User: The target is a DUF4286 family protein: MAKWLLLVHTECTDPAREAEFNQWYDKTHLPDVLETPGFVRAIRYVNTDPEAVPGKFLAAYEIETEDIERTMATLRERLAKLKEAGRYSDLLVRVSWAVYREISSLTG
The starting nanobody is: QVQLVESGGGLVQAGDSLTLSCAASGRTIEGYSMGWFRQHPGKEREFVASIEGFIGSTYYADSVKGRFTISRDDVKNMVYLQMNSLKPEDTAVYYCAAQRYQGIPLRPEYVDYWGQGTQVTVSS

A model of the two together, with the target as the first chain:
Amino acid sequence: MAKWLLLVHTECTDPAREAEFNQWYDKTHLPDVLETPGFVRAIRYVNTDPEAVPGKFLAAYEIETEDIERTMATLRERLAKLKEAGRYSDLLVRVSWAVYREISSLTG
Amino acid sequence: QVQLVESGGGLVQAGDSLTLSCAASGRTIEGYSMGWFRQHPGKEREFVASIEGFIGSTYYADSVKGRFTISRDDVKNMVYLQMNSLKPEDTAVYYCAAQRYQGIPLRPEYVDYWGQGTQVTVSS
Repeated sequence: MAKWLLLVHTECTDPAREAEFNQWYDKTHLPDVLETPGFVRAIRYVNTDPEAVPGKFLAAYEIETEDIERTMATLRERLAKLKEAGRYSDLLVRVSWAVYREISSLTG
Repeated sequence: QVQLVESGGGLVQAGDSLTLSCAASGRTIEGYSMGWFRQHPGKEREFVASIEGFIGSTYYADSVKGRFTISRDDVKNMVYLQMNSLKPEDTAVYYCAAQRYQGIPLRPEYVDYWGQGTQVTVSS
């Protein structure tokens, strides 16, 4: 099974509502994304050096799939429907995103 | 580097339709929100419309909602603005723009690349 990482750098549009943004992300958005077939784990991080890479927050998704193009198309369709259904926060700014294929690993 | 070239501007009558095109080169636009600003003589550029690259969400200025439709073709690396029911107030230079930040409408301070602009003139 091929392994992938989706990294999504984000910010909150309103710094005064950042706690609300993070609560939505953790309680609603991460579970919604993880329901996508092939998504197996999600971890969120706060960026300690936004000058090096823009975006105060990072969502990292581990994906296992033989067809990353189909998996990403499914994710895009699901997210569009979730936004239409009112499950998206109006606080979300998506700064950048990228998909990486795992080429090696070491477990300590 | 992304280079943006607008086309399709011109002179039309009030009530007419016009389609603007923006051809992108250098890189695929898949990673960018794409959109249009316009500039009336002697005024600052104002936002018209934008479309995200990730989930395809669209945003419109109130003055163009229901009349203008933005779309994109990432295979052809093109962005389109369909302008219907044109009014004299729509007369402006229209600029194509590319912005990496998604989830929000295009904002001038976040735009990474601008086109040269194309003139649209709507006579009464």

Reply: All structures here, and all verdicts on whether binding rises, falls or holds, are computed rather than measured.

User: What does Tyr101Arg do in the binder's CDR3, numbering each chain sequentially?

Reply: The modelled interface improves, and this candidate becomes the incumbent. The starting design has no reliable placement, whereas Arg101 forms a salt bridge with target Glu11 and rests against target Val93. Arginine plausibly suits both, with a charged tip on a long nonpolar stem.

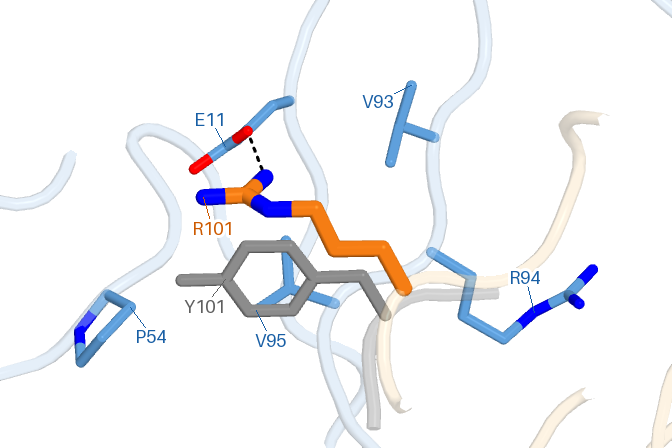
Tyr101Arg near target Glu11 and Val93, with the old side chain gray, the new one orange and target residues blue. Each close-up shows one of several predicted models, with close polar atoms joined by dashes; some don't hold up in repeat predictions, and the text doesn't count them.

User: What about Glu52Trp in CDR2?

Reply: The modelled interface deteriorates sharply. Glu52 forms salt bridges with target Lys83 and Arg94, and with tryptophan the binder has no dependable position. A bulky neutral ring probably cannot replace an acid between these positive charges.

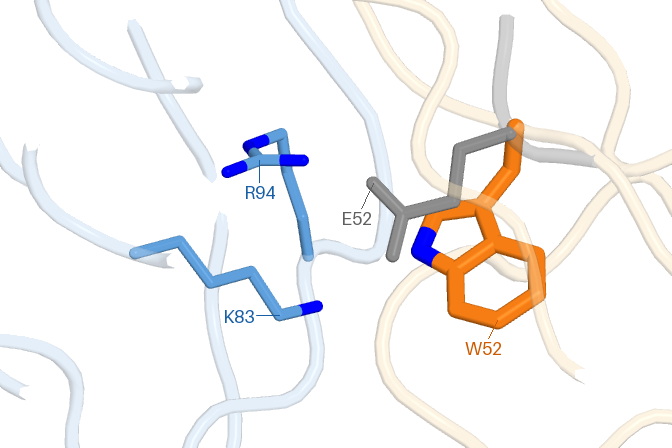
Glu52Trp laid onto the earlier design's pose, with target Lys83 and Arg94.

User: And Ile55Asn, also in CDR2?

Reply: It causes a large deterioration in the modelled interface. Ile55 lies against target Leu79 and Tyr88, while the asparagine candidate cannot be placed reliably. A polar amide seems poorly suited to this hydrophobic patch.

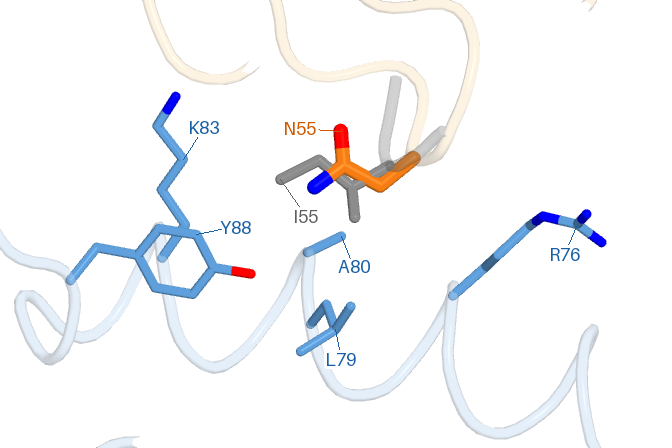
Ile55Asn with target Leu79, Lys83 and Tyr88.

User: How does Ile55Val fare?

Reply: The modelled interface deteriorates, though less than with asparagine. Again no trustworthy placement emerges. Valine stays hydrophobic but is a carbon smaller, so isoleucine's reach toward target Leu79 and Tyr88 may matter.

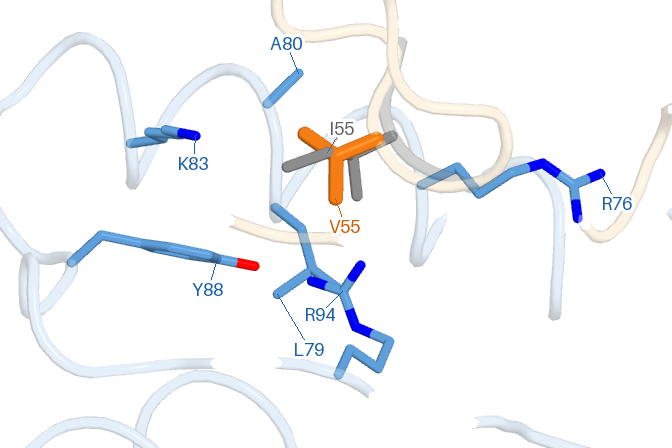
Ile55Val with target Leu79, Lys83 and Tyr88.

User: What happens with Phe54Leu + Gln102Leu, in CDR2 and CDR3?

Reply: Together they make the modelled interface deteriorate greatly. In the incumbent, Phe54 nestles among target Met72, Leu75, Arg76, Leu79 and Trp97, and Gln102 shares a backbone hydrogen bond with target Arg94. This candidate has no convincing placement. Losing the aromatic ring may hurt, but neither edit is isolated.

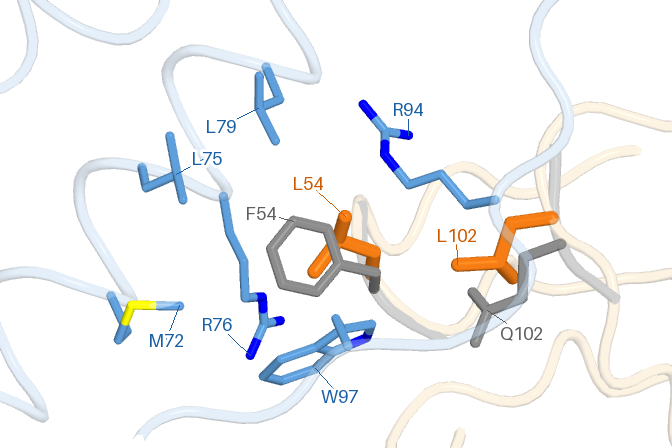
Phe54Leu + Gln102Leu with target Met72, Leu75, Arg94 and Trp97.

User: And Gln102Asp?

Reply: The modelled interface improves greatly, and Asp102 joins Arg101 in the incumbent. Aspartate keeps the backbone hydrogen bond to target Arg94, adds a salt bridge with it, and fits against both it and target Trp97. Charge pairing likely explains the gain. Elsewhere, binder Ile55 and Gly103 gain contact with target Lys83, binder Ser57 loses it, and binder Phe54 stops leaning on target Arg76.

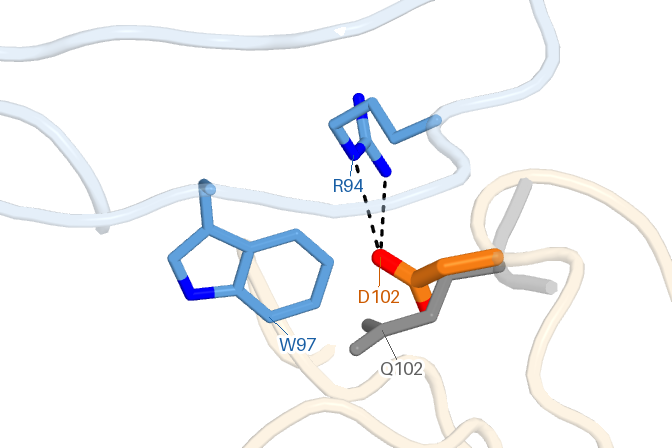
Gln102Asp with target Arg94 and Trp97.

User: What does Gly103Asp do next door?

Reply: The modelled interface deteriorates severely. Gly103 hydrogen-bonds through its backbone to target Lys83, whereas Asp103 only grazes target Val93. Binder Asp102 loses target Trp97 and binder Ile104 loses target Val93, although CDR2 gains contacts. A side chain here may distort the loop.

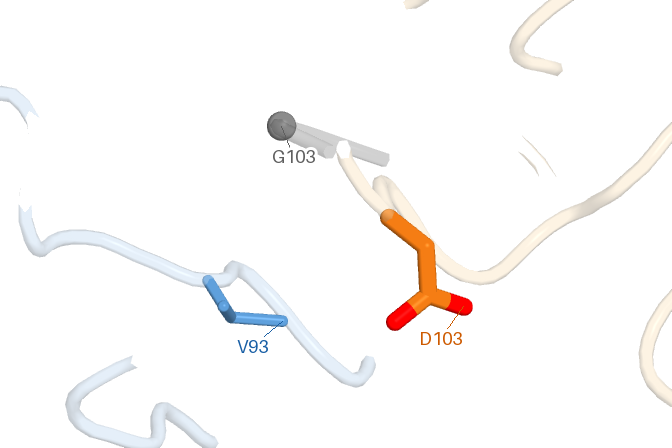
Gly103Asp with target Val93, the old binder laid onto the new pose.

User: How about Phe54Lys + Arg101Tyr?

Reply: A steep deterioration of the modelled interface follows. The incumbent's Phe54 touches target Met72, Leu75, Arg94 and Trp97, and its Arg101 pairs with target Glu11, but this candidate's position is uncertain. Putting a charge in a largely nonpolar pocket and undoing the earlier arginine edit could both contribute.

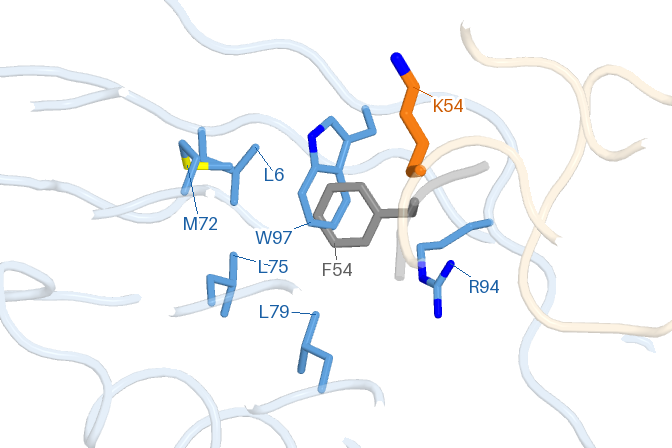
Phe54Lys with target Met72, Leu75, Arg94 and Trp97.

User: And Ile55His?

Reply: The modelled interface deteriorates. Isoleucine contacts target Leu79, Lys83 and Tyr88; histidine sits against target Arg76, Leu79 and Ala80 and hydrogen-bonds to Tyr88. That bond apparently does not make up for isoleucine's nonpolar fit.

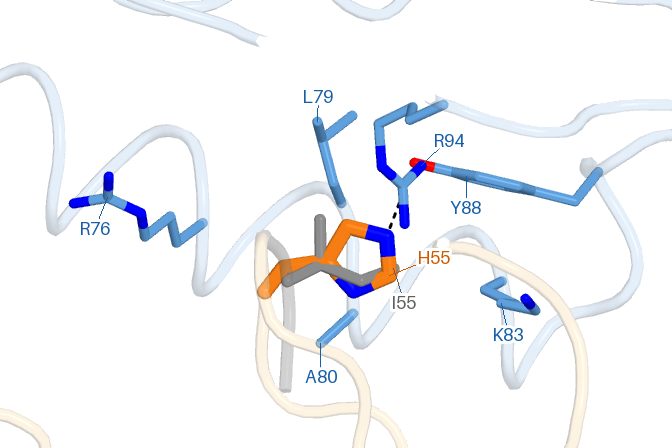
Ile55His with target Arg76, Leu79, Ala80 and Tyr88.

User: What comes of Glu30Arg + Gly31Leu in CDR1?

Reply: The modelled interface improves, and both edits enter the incumbent. Glu30 has no lasting contact and Gly31 only brushes target Trp97. Now Arg30 hydrogen-bonds to that tryptophan's backbone, and Leu31 covers target Ser96 and Trp97, though binder Phe54 loses target Leu75. The pair seems to extend the interface along the target's strand, but this candidate cannot divide the credit.

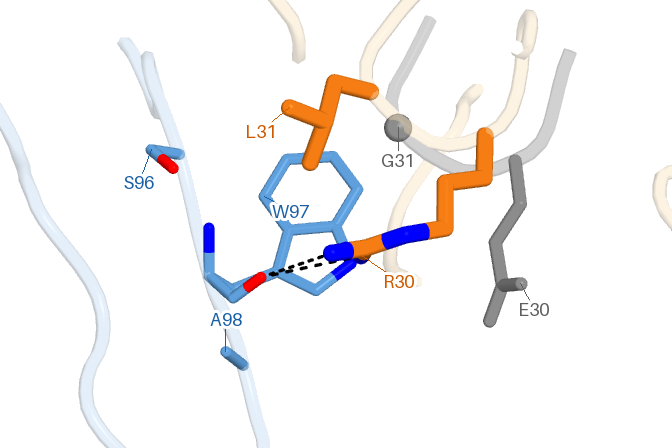
Glu30Arg + Gly31Leu with target Ser96, Trp97 and Ala98.

User: What does Gly103Asp do on this incumbent?

Reply: Once more the modelled interface deteriorates sharply. In place of glycine's backbone bond to target Lys83, Asp103 meets target Tyr88 and forms a salt bridge with target Arg94. However, binder Glu52 loses its own bridge to Arg94, and binder Leu31 and Phe54 lose contacts too. Both Asp103 candidates suggest that glycine lets the surrounding interface settle.

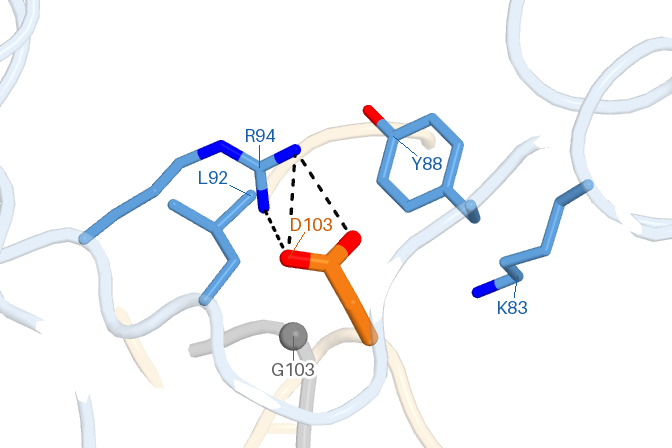
Gly103Asp with target Lys83, Tyr88 and Arg94.

User: And Glu52Asp + Asp102Trp?

Reply: The modelled interface deteriorates heavily. Glu52 bridges to target Lys83 and Arg94, and Asp102 to that same arginine, while the candidate finds no reliable placement. Shortening one acid and removing the other probably disrupts this network, in unknown proportions.

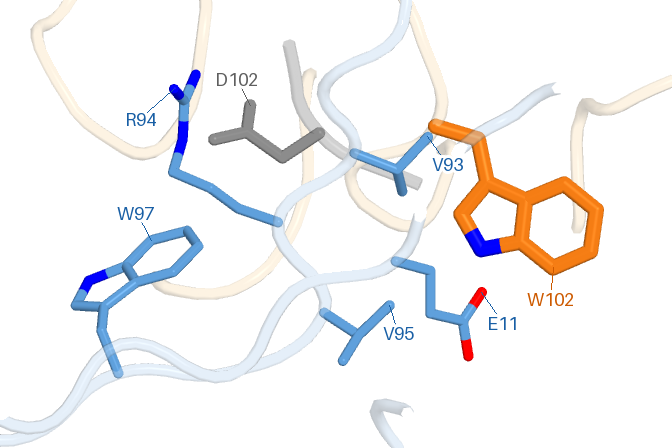
Asp102Trp laid onto the earlier design's pose, with target Val93, Arg94 and Trp97.

User: What about Ser57Asn + Asp102Thr?

Reply: This pair brings a large deterioration in the modelled interface, with no dependable placement. Ser57, in CDR2, merely skims target Ala80, whereas Asp102 engages target Arg94 and Trp97 closely. The lost charge is a plausible cause, though Asn57 may contribute.

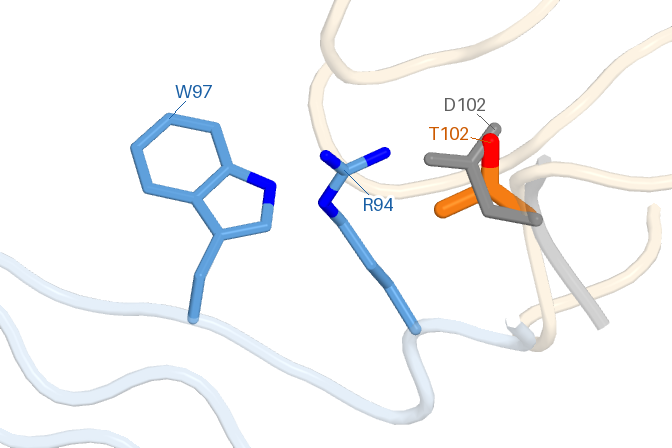
Asp102Thr with target Arg94 and Trp97.

User: How does Asp102Gln fare alone?

Reply: The modelled interface deteriorates greatly. Glutamine retains the backbone bond to target Arg94 but gives up the salt bridge and the close fit against target Arg94 and Trp97. Binder Glu52 also loses its bridge to that arginine, and binder Gly103 its bond to target Lys83. This reversal isolates aspartate's value and suggests that it organizes neighbouring contacts.

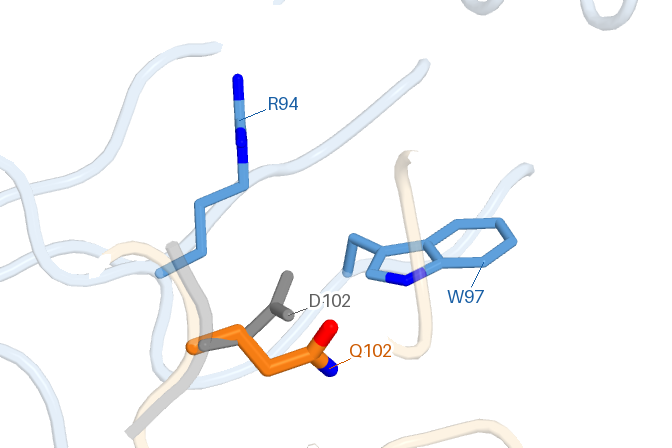
Asp102Gln with target Arg94 and Trp97.

User: And Arg30Lys?

Reply: The modelled interface is essentially unchanged, so the incumbent keeps Arg30. Arginine's hydrogen bond to the backbone of target Trp97 gives way to a faint touch, while binder Phe54 regains target Leu75. Either that bond matters little or the regained contact offsets it.

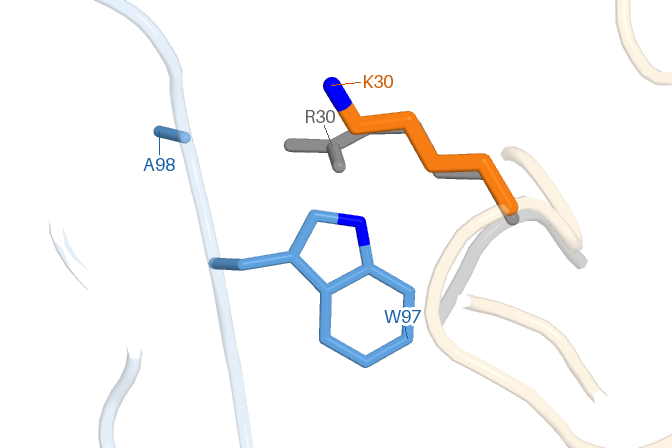
Arg30Lys with target Trp97 and Ala98.

User: What does Arg30Val + Ile55Phe do?

Reply: It makes the modelled interface deteriorate severely. Arg30 bonds to target Trp97 and Ile55 rests on target Leu79 and Lys83, but this candidate cannot be positioned with confidence. Given position 55's sensitivity, crowding by phenylalanine is plausible, although the edits are not separated.

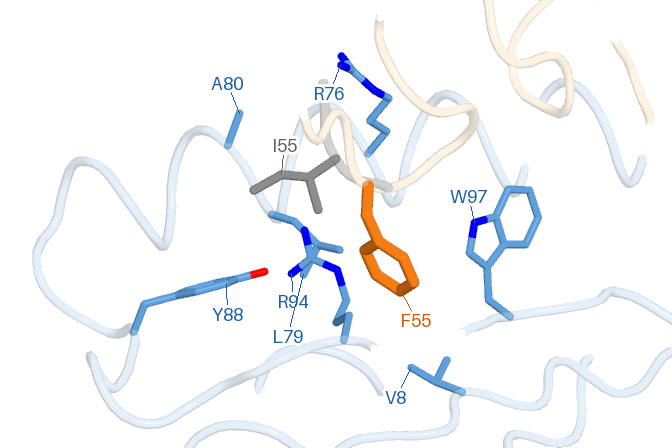
Ile55Phe with target Arg76, Leu79, Ala80 and Tyr88.

User: Which design is best overall?

Reply: The incumbent, carrying Glu30Arg + Gly31Leu + Tyr101Arg + Gln102Asp, has a confidently modelled interface that improves greatly on the start: QVQLVESGGGLVQAGDSLTLSCAASGRTIRLYSMGWFRQHPGKEREFVASIEGFIGSTYYADSVKGRFTISRDDVKNMVYLQMNSLKPEDTAVYYCAAQRRDGIPLRPEYVDYWGQGTQVTVSS

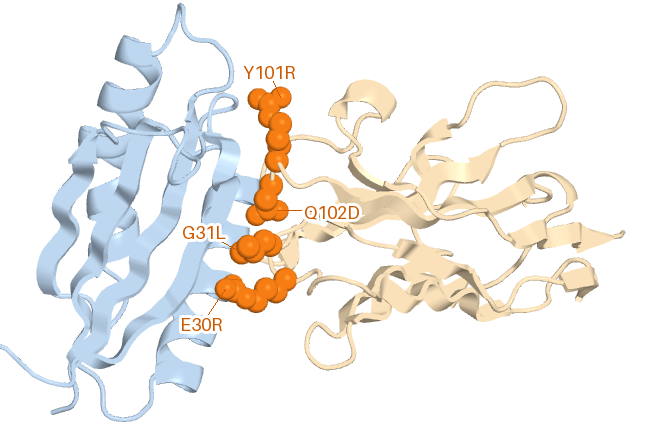
The final complex, with the target pale blue, the binder pale orange and side chains that differ from the start as orange spheres.

User: What does this target want from a binder?

Reply: The predictions favor acids at binder positions 52 and 102: glutamate pairing with target Lys83 and Arg94, and aspartate holding that arginine by backbone and charge. Beside them, they favor binder Phe54 against target Leu6, Met72, Arg94 and Trp97, and binder Ile55 against target Leu79 and Lys83. Binder Tyr59 and Gly103 hydrogen-bond to that lysine.

Along the target's strand, binder Arg100 bonds to the Val95 backbone, and binder Arg101 and Ile104 cover Val93. Arginine is preferred to tyrosine at 101, although its bridge to target Glu11 is absent from the final model. In CDR1, nonpolar Leu31 works alongside either arginine or lysine at 30.

The predictions disfavor removing either acid, putting aspartate at 103, or making Ile55 smaller or more polar. Replacing Phe54 or putting phenylalanine at 55 also looks risky, though that evidence comes only from paired edits.